The target is a DUF3108 domain-containing protein from a Betaproteobacteria bacterium, and the binder is a 72-residue minibinder.

Target sequence: MRSKFAAALLMSGALVCATSGATAAPQTVQAQYNVSLNGAAIAVMHETFEAREGAYQATSETHAVGVFALVQRRPGRVTSAGGIGSDGLRPKTFDGARGTRDPRRVHAEFDWAANTLTLSHDNRVDTVALPAGTQDRLSVMYQFLFLEPEKLSTLEFPMTNGRKLDHYRYTIGPDTAIDTPLGRLEVIHLLKQHAPGETATEIWLSRAHRLMPVKMRVIEDDGGRYEQIIARLEIRS

Starting binder sequence: NAEIAELNKQLLALKVLIFIKKKEIKQLFKEGKGYSDPEVREMIFLITVSNKLIAELRKKLRAAGGTDPDEN

A model of the two together, with the target as the first chain:
């Protein structure tokens, strides 16, 4: 049963991407994505990732465009910061808010010494167990820098969005090519496993760009089709 | 035709705005808010105005020789 080998690696603490000593984190990544819903441009997302002295900081800011800027004036801001280990990113803090007094703000604290994850959201504070390899929804975007896709048919990890902790499982598809604003790119396609009626998620990772995501698609059960496509990507080592 | 393409782009943006606001209203109802809530009322107002703008844009689209497939 080959699928249990990947789960056993996660449960044993074995590194899915641990051999990446040669794949040290870049000093900086700057990314810009165009975001659409049902074919309409709704926002632009600006991301930065910085790594220094065994630590990282990532920021994502989302700004509404066109008519949507008239009704959503405050940028969405997401941050993730923590350490970099042999198996990739180890988040310490994750924050998400739209403005300083956003009642829907989220905060996650990762305590790797105590193996606890504390989620602050909606006037609640929940503490749950923190599994090895857990990412937040921003850190996961940069965790792909440590992926060795030729060695795996699936990719699994715990992930928090700041409100809950879930376990995500992606099928790693064969290489294909997609058209982007950066040109035609050779990509690895990730398809998230989901039950019928659940959100469908797809991620395309560019081989030319250290497996950084260059396209993402989320299809929600209400018929919303969100797409995020790369418009600008700079990686400096 | 550049005019038809621009009008369809504006129509699509308003339809998506309505979709977003209806979704946000559903979330507020899930949180226990109702039609008397100021946030819900503001979103309903935006939907109402957006529907009026769609009707105006459909008239312009027809005058330019196009049609909105969602009109029927």
């Amino acid at each position: 049963m080959r699928s249990k080998f990947a789960a056993a690696l996660l449960m044993s603490g074995a590194l899915v991407c641990a051999t990446s000593g040669a794949t040290a984190a870049p000093q900086t990544v700057q990314a810009q994505y165009n975001v659409s819903l049902n074919g309409a441009a709704i926002a632009v997302m600006h991301e930065t990732f910085e790594a220094r002295e065994g630590a990282y900081q990532a920021t994502s800011e989302t700004h509404a465009v066109g008519v949507f800027a008239l009704v959503q004036r405050r940028p969405g801001r997401v941050t993730s910061a923590g350490g970099i280990g042999s198996d990739g990113l180890r988040p310490k803090t994750f924050d998400g808010a739209r403005g300083t007094r956003d009642p829907r703000r989220v905060h996650a604290e990762f305590d790797w010494a105590a193996n606890t994850l504390t989620l602050s959201h909606d006037n609640r504070v929940d503490t749950v167990a923190l599994p090895a390899g857990t990412q937040d929804r921003l850190s996961v975007m940069y965790q792909f820098l440590f992926l060795e896709p030729e060695k795996l048919s699936t990719l699994e990890f715990p992930m928090t969005n700041g409100r809950k902790l879930d376990h995500y499982r992606y099928t790693i598809g064969p290489d294909t090519a997609i058209d982007t604003p950066l040109g035609r790119l050779e990509v690895i396609h990730l398809l998230k496993q989901h039950a019928p009626g659940e959100t469908a998620t797809e991620i395309w990772l560019s081989r030319a760009h250290r497996l950084m995501p260059v396209k993402m698609r989320v299809i929600e059960d209400d018929g919303g089709r969100y797409e995020q496509i790369i418009a600008r990507l700079e990686i400096r080592s | 035709n550049a005019e038809i393409a621009e009008l369809n782009k504006q129509l699509l943006a308003l339809k998506v705005l309505i979709f977003i606001k209806k979704k946000e209203i559903k979330q507020l109802f899930k949180e226990g808010k109702g039609y008397s809530d100021p946030e819900v009322r503001e979103m309903i107002f935006l939907i109402t105005v957006s529907n009026k703008l769609i009707a105006e844009l459909r008239k312009k689209l027809r005058a330019a020789g196009g049609t909105d497939p969602d009109e029927n």

Structures and outcomes alike are computed, not measured: each effect comes from comparing the interface scores that a structure prediction model gives before and after a change.

Lys23 sits on the binder's first helix, where it forms salt bridges with the target's Glu220 and Asp222 and a hydrogen bond to the target's Tyr226. What should happen in the mutant K23Y, which puts a neutral aromatic ring there? It is predicted to bind much worse. The parent sequence therefore stays as it is; a change is carried forward only when its mutant comes out ahead. Tyr23 now hydrogen-bonds to the backbone of the target's Met1 and rests against the target's Lys4. The likely reason is charge: tyrosine cannot replace a positive side chain facing two acids.

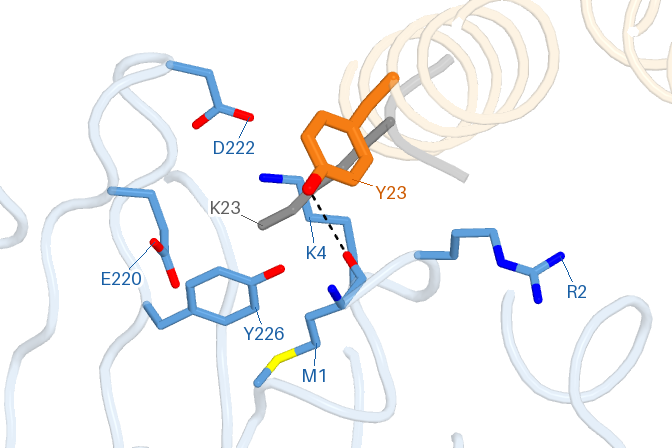
Close-up of K23Y, with the old side chain in gray, the new one in orange and the target's Met1, Arg2, Lys4, Glu220, Asp222 and Tyr226 in blue. Each close-up shows one of several predicted models, with close polar atoms joined by dashes; some don't hold up in repeat predictions, and the text doesn't count them.

The next mutant makes three changes at once: L12Y+I20W+L46A. In the parent sequence, Leu12 on helix 1 covers the target's Gly39 and Ala40, Ile20 on the same helix sits against the target's Leu37 and Phe68, and Leu46 on helix 2 meets the target's Val71. Can these contacts be rebuilt with two aromatics and a small alanine? The prediction says no, by a large margin. The binder settles in a different pose, with Tyr12 against the target's Asn38, Trp20 only grazing Glu220, Asp222 and Tyr226, and Ala46 hardly reaching Val71. Added bulk at two positions may have disturbed the fit, but the three changes cannot be told apart.

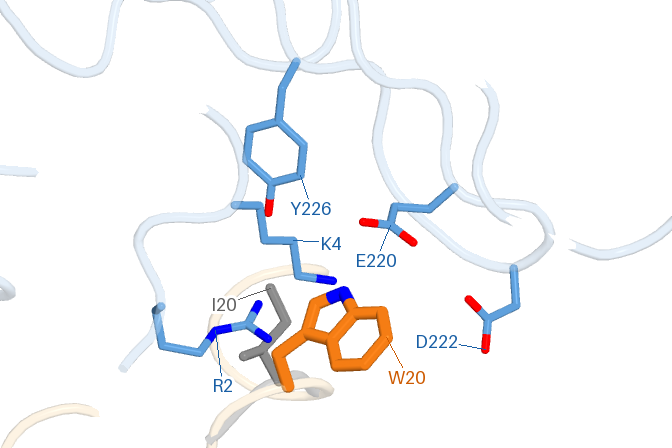
Close-up of I20W, with the old binder laid onto the new pose and the target's Arg2, Lys4, Glu220, Asp222 and Tyr226 shown.

Val16, mid-helix on the binder, nestles among the target's Leu37, Ala40 and Phe68. Would a larger hydrophobic group, as in V16F, fill this spot better? This mutant falls far behind in the prediction. The whole pose shifts, and Phe16 lies against the target's Leu37, Asp222, Gly223 and Gly224, no longer touching Ala40 or Phe68. A plausible reading is that the ring is too big for the space valine occupies.

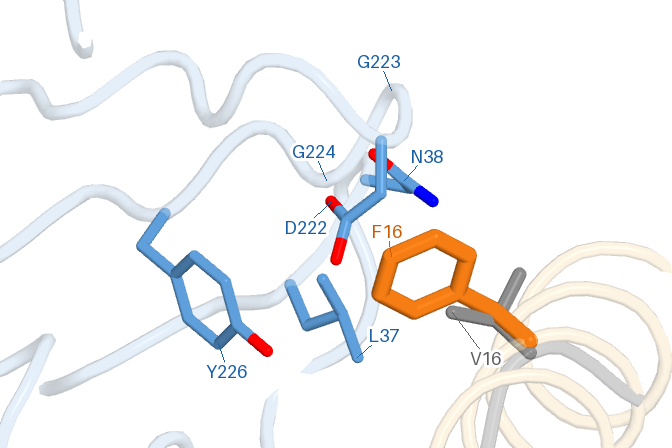
Close-up of V16F, with the old binder laid onto the new pose and the target's Leu37, Asn38, Asp222, Gly223, Gly224 and Tyr226 shown.

If a ring is one way to enlarge Val16, a slim, flexible chain is another. How does V16M compare, starting from the same contacts with the target's Leu37, Ala40 and Phe68? A predicted loss again, though a smaller one than with phenylalanine. Met16 keeps Leu37 and Ala40, picks up the target's Asn38 and gives up Phe68. The longer side chain probably fits less neatly, even though it is still hydrophobic.

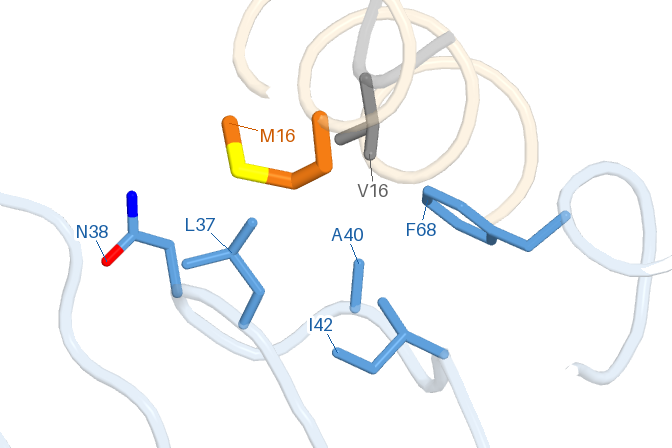
Close-up of V16M, with the target's Leu37, Asn38, Ala40, Ile42 and Phe68 shown.

Now consider E31D+E39R+E42Y. Glu31, near the end of helix 1, comes only loosely near the target's Arg104, while Glu39 and Glu42 on helix 2 have no lasting contact with the target. Does this mutant move the prediction? Hardly at all: it comes out level with the parent sequence and is not carried forward. Asp31 does form a salt bridge with Arg104, as opposite charges can, but no net gain appears. Arg39 and Tyr42 remain without target contacts.

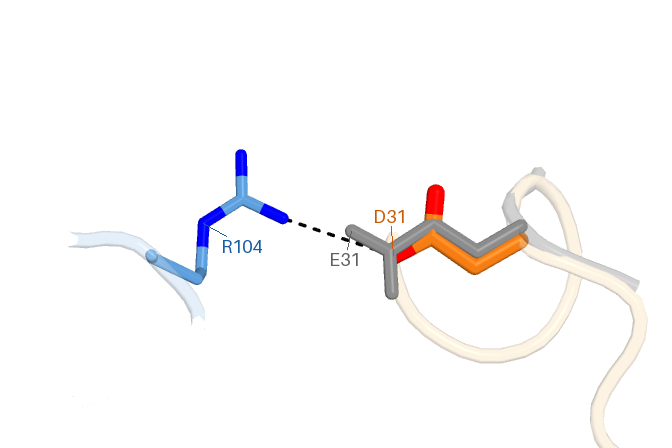
Close-up of E31D, with the target's Arg104 shown.

Ala13 is a small residue on helix 1 that touches the target's Phe68. Is there something to win by covering more of that hydrophobic surface with A13W? The mutant is predicted to bind worse. Trp13 does reach both Val67 and Phe68 of the target, so the contact widens while the prediction declines. Perhaps the large indole is hard to accommodate here.

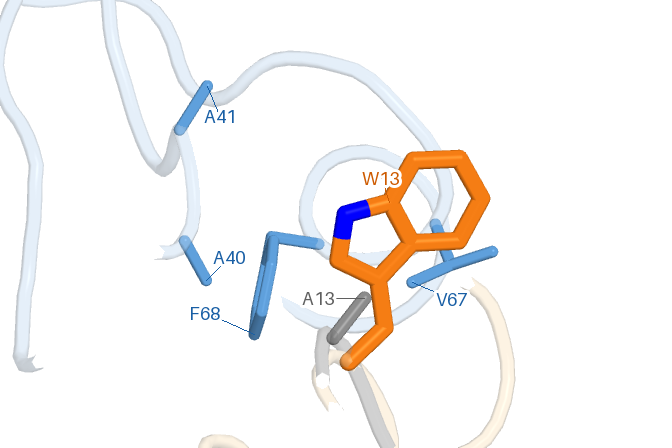
Close-up of A13W, with the target's Ala40, Ala41, Val67 and Phe68 shown.

Back to Val16, with its neighbors Leu37, Ala40 and Phe68 on the target. V16L adds just one carbon and stays hydrophobic; is so small a change tolerated? Not in the prediction, where this mutant lands far behind. The model finds no placement of the binder that it trusts, so there are no new contacts to interpret. Size is again the simplest suspect, since leucine and valine are otherwise so alike.

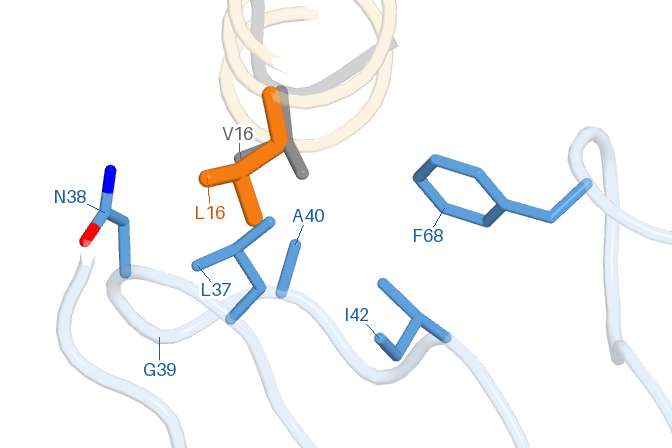
Close-up of V16L, with the variant laid onto the earlier design's pose and the target's Leu37, Asn38, Gly39, Ala40, Ile42 and Phe68 shown.

What if Ala13, beside the target's Phe68, becomes a small acid instead, as in A13D? This mutant comes out ahead in the prediction, and Asp13 joins the parent sequence. The new side chain lies against the target's Val67 and Phe68, the same pair that tryptophan reached. No charged partner appears for the aspartate, so the contacts do not explain the gain.

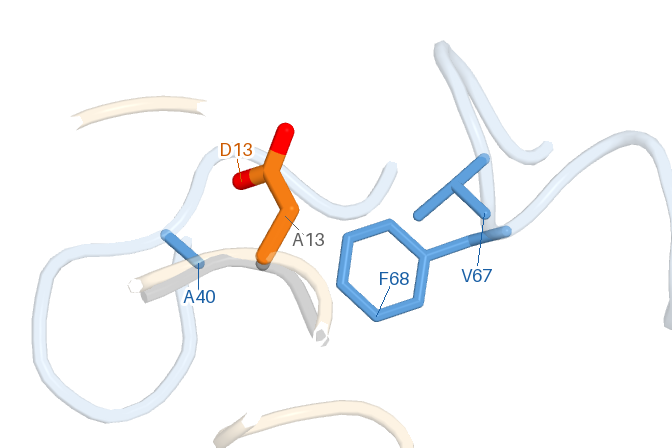
Close-up of A13D, with the target's Ala40, Val67 and Phe68 shown.

Ile20 rests on the target's Leu37 and Phe68. I20T keeps a side chain of modest size but swaps in a hydroxyl group. How much does the oily character matter? Enough for the mutant to be predicted to bind worse. Thr20 just brushes Leu37 and loses Phe68, which fits the idea that a more polar side chain is a poor match for two hydrophobic ones.

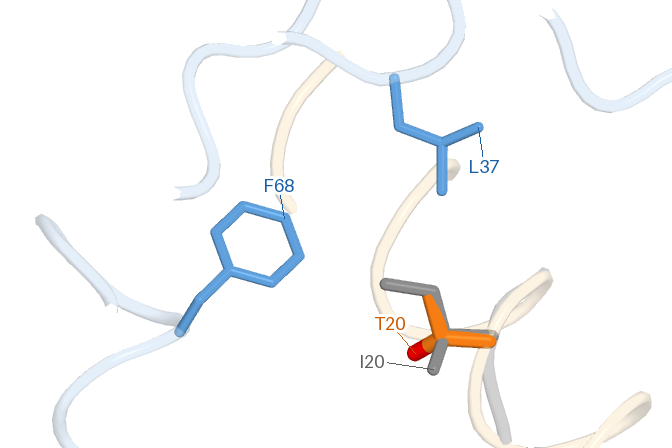
Close-up of I20T, with the target's Leu37 and Phe68 shown.

Glu24 follows Lys23 on helix 1 but, in the parent sequence at this point, makes no lasting contact with the target. Does trimming it away with E24A have any consequence? The prediction shows next to none, and glutamate is kept. Ala24 has no steady target contact either, so a flat result is what one would expect.

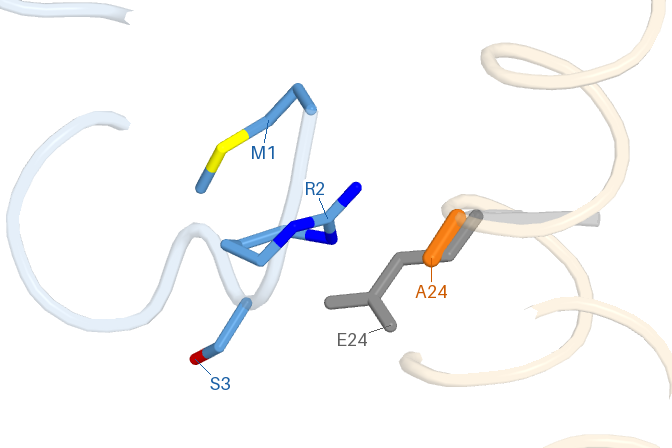
Close-up of E24A, with the target's Met1, Arg2 and Ser3 shown.

Phe19, on helix 1, touches the target's Leu37, Asp222 and Gly224. F19Y keeps the ring and adds a hydroxyl close to an acid; is that worth anything? The two sequences are effectively tied in the prediction, and phenylalanine stays. Tyr19 holds all three contacts and gains a hydrogen bond to Asp222, while the binder's Lys23 loses its hydrogen bond to the target's Tyr226. One bond gained and one lost may roughly cancel.

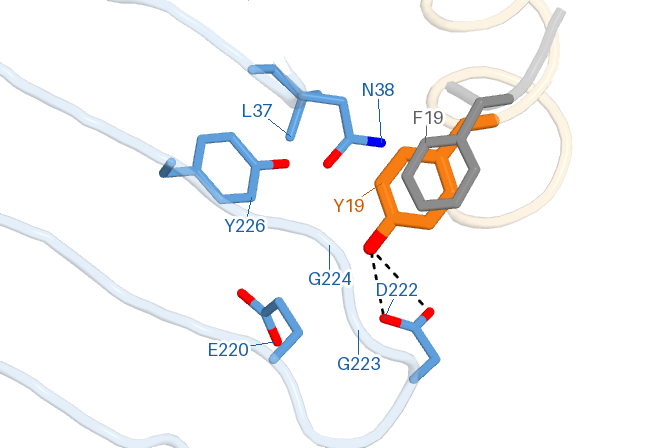
Close-up of F19Y, with the target's Leu37, Asn38, Glu220, Asp222, Gly223, Gly224 and Tyr226 shown.

The following mutant combines K21M+R41K+F45S. Lys21 on helix 1 leans against the target's Val71, whereas Arg41 and Phe45 on helix 2 have no steady contact with the target. Which way does the combination go? It is predicted to bind better, and all three changes enter the parent sequence. Met21 still covers Val71, and a neutral, hydrophobic side chain plausibly suits that valine better than a charged one. Elsewhere, the binder's Leu17 gains Val71, Glu24 gains a salt bridge with the target's Arg104, and Leu46 lets go of Val71. Lys41 and Ser45 touch nothing on the target, but the gain still belongs to the set, not to any one member.

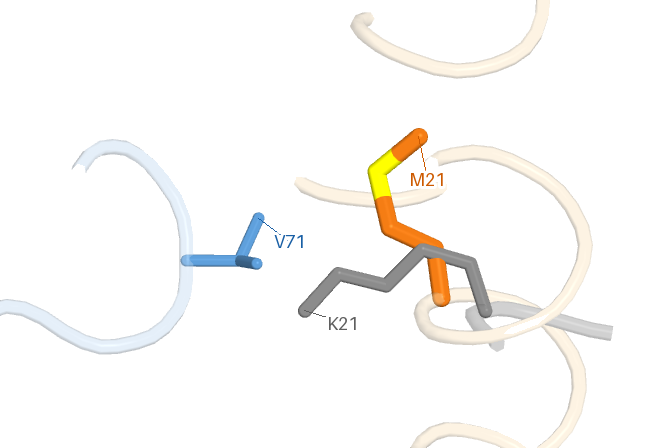
Close-up of K21M, with the target's Val71 shown.

Suppose three central positions change together: V16Y+F19I+K23G. Val16 sits with the target's Leu37, Ala40 and Phe68; Phe19 covers Leu37 and Gly224; Lys23 has its salt bridges with Glu220 and Asp222 and its hydrogen bond to Tyr226. What survives? Very little, judging by a large predicted loss. The model offers no trustworthy placement, so new contacts cannot be read. Glycine certainly removes the positive charge facing the two acids, but the separate shares of the damage remain unknown.

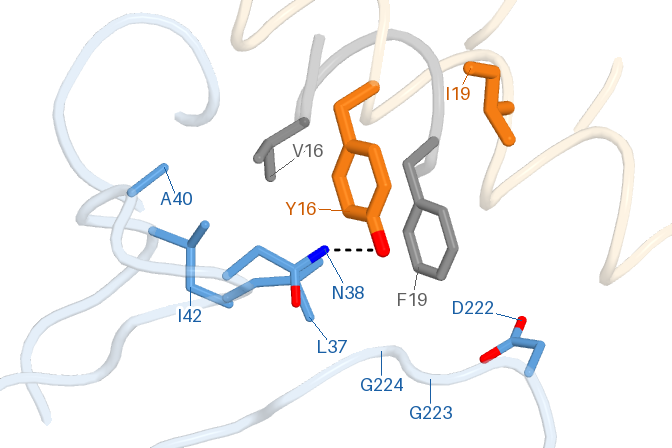
Close-up of V16Y and F19I, with the target's Leu37, Asn38, Ala40, Ile42, Asp222, Gly223 and Gly224 shown.

L12E+L17K+I20L tests charge within the hydrophobic stretch. In the parent sequence, Leu12 covers the target's Gly39 and Ala40, Leu17 meets Val67, Phe68 and Val71, and Ile20 meets Leu37 and Phe68. Can the helix carry an acid and a base here? The mutant finishes far behind in the prediction. Glu12 loses its target contacts, Lys17 keeps Phe68 and Val71 but not Val67, and Leu20 retains both of its neighbors. Lys23 also drops its hydrogen bond to Tyr226. Charged groups facing nonpolar surface are a likely cause, though the changes are not separated.

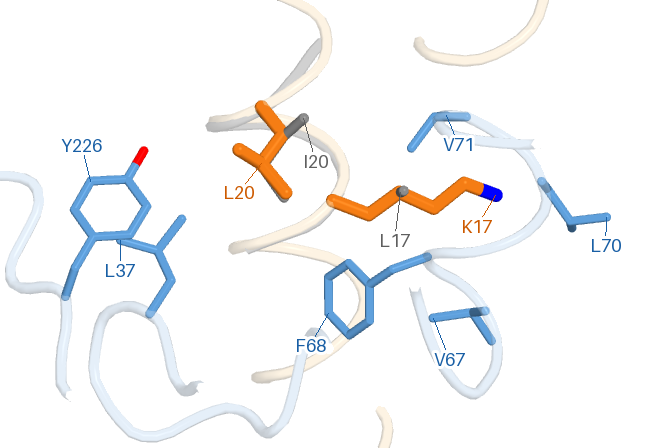
Close-up of I20L and L17K, with the target's Leu37, Val67, Phe68, Leu70, Val71 and Tyr226 shown.

Does Ile20 need its branched shape against the target's Leu37 and Phe68, or will the straight chain of I20M serve? The prediction barely distinguishes the two, and isoleucine remains. Met20 keeps both contacts and adds the target's Gln72. Both side chains are hydrophobic and similar in size, which probably explains the tie.

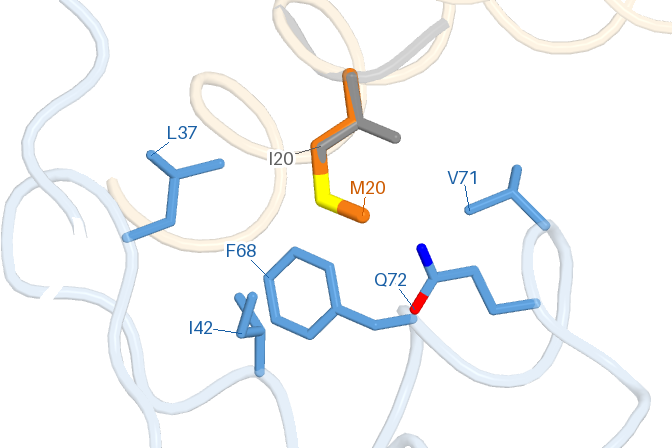
Close-up of I20M, with the target's Leu37, Ile42, Phe68, Val71 and Gln72 shown.

Next comes L12Y+K23Q+E31R. Leu12 lies on the target's Gly39 and Ala40, Lys23 pairs with Glu220 and Asp222 and hydrogen-bonds to Tyr226, and Glu31 now has a salt bridge with Arg104. What does the trio do? It brings a large predicted loss. Tyr12 hydrogen-bonds to the backbone of the target's Asn38 and touches Asn38 and Ala40, but Gln23 merely rests against Asp222, and Arg31 faces Arg104 with like charge. Lost and reversed charges probably contribute, in proportions this mutant cannot reveal.

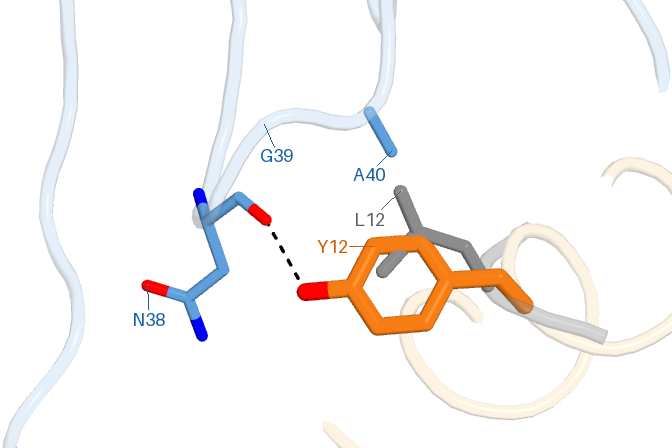
Close-up of L12Y, with the target's Asn38, Gly39 and Ala40 shown.

And if the hydrophobic contacts are altered while Lys23 is left alone, as in L12N+L17Q+F19L? The old residues meet Gly39 and Ala40 (Leu12), Val67, Phe68 and Val71 (Leu17), and Leu37 and Gly224 (Phe19), all on the target. The mutant comes out behind in the prediction. Asn12 gains a hydrogen bond to the backbone of Asn38, yet Gln17 only skims its three former neighbors, Leu19 keeps Leu37 alone, and Lys23 loses its hydrogen bond to Tyr226. Polar amides probably suit this nonpolar surface poorly, but again the effects are pooled.

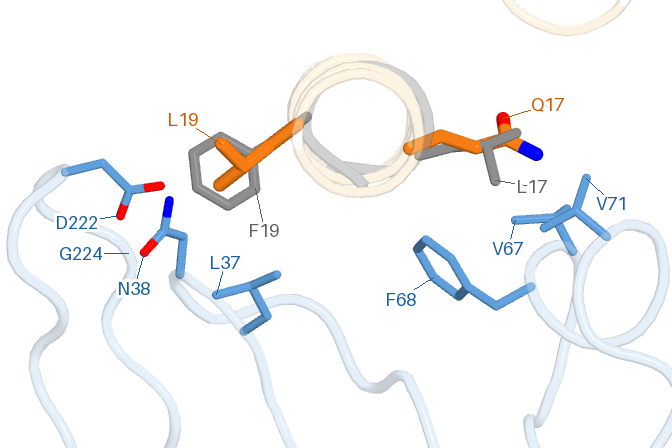
Close-up of F19L and L17Q, with the target's Leu37, Asn38, Val67, Phe68, Val71, Asp222 and Gly224 shown.

Finally, L17A+K23V+E31D shortens Leu17, which touches the target's Val67, Phe68 and Val71; replaces Lys23, with its links to Glu220, Asp222 and Tyr226; and trims Glu31, which pairs with Arg104. Is the outcome any kinder? No, the mutant is predicted to bind much worse. Ala17 reaches only Phe68, and Val23 scarcely meets the target's Lys4 and Asp222, while Asp31 preserves its salt bridge. Less hydrophobic coverage and a missing positive charge are the probable causes, not separable here.

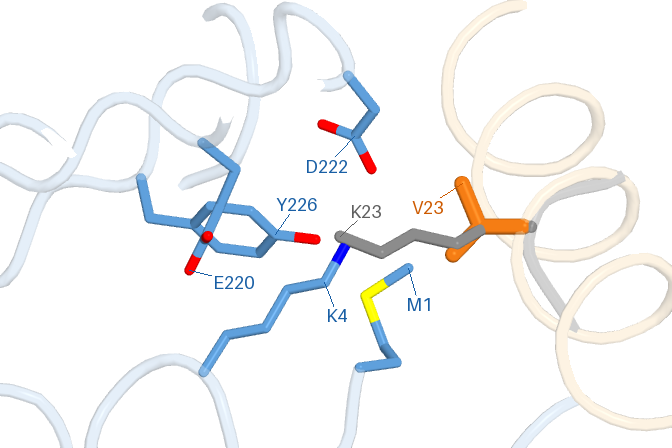
Close-up of K23V, with the target's Met1, Lys4, Glu220, Asp222 and Tyr226 shown.

The best sequence overall is thus the parent sequence carrying A13D+K21M+R41K+F45S, predicted to bind far better than the starting binder.

Final binder sequence: NAEIAELNKQLLDLKVLIFIMKKEIKQLFKEGKGYSDPEVKEMISLITVSNKLIAELRKKLRAAGGTDPDEN

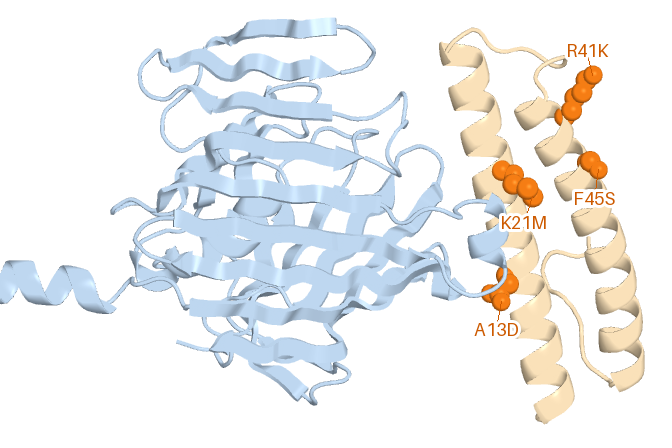
The whole final complex, with the target in pale blue, the binder in pale orange and the side chains that differ from the start as orange spheres.

What do the predictions favor against this target? Above all, a lysine at binder position 23, facing Glu220 and Asp222: tyrosine alone costs a great deal, and every combination that removes the lysine also loses heavily. At position 16, beside Leu37, Ala40 and Phe68, they favor valine; phenylalanine, methionine and leucine each lose on their own, so larger side chains are best avoided.

Position 20 wants a hydrophobic side chain against Leu37 and Phe68. Isoleucine and methionine serve about equally, while threonine falls short. Position 19 accepts phenylalanine or tyrosine; isoleucine and leucine appear only in losing combinations. Leucine is the safer choice at 12 and 17, where polar, charged or smaller replacements have lost, but always in company, so the evidence is weaker.

At position 13, aspartate is favored over alanine and tryptophan is not, for reasons the contacts leave open. Methionine at 21 suits Val71 and belongs to a winning set, without proof that it drives the gain. Near Arg104, acids at 24 and 31 make sensible partners, although their separate value is unproven, and a positive charge at 31 is best avoided.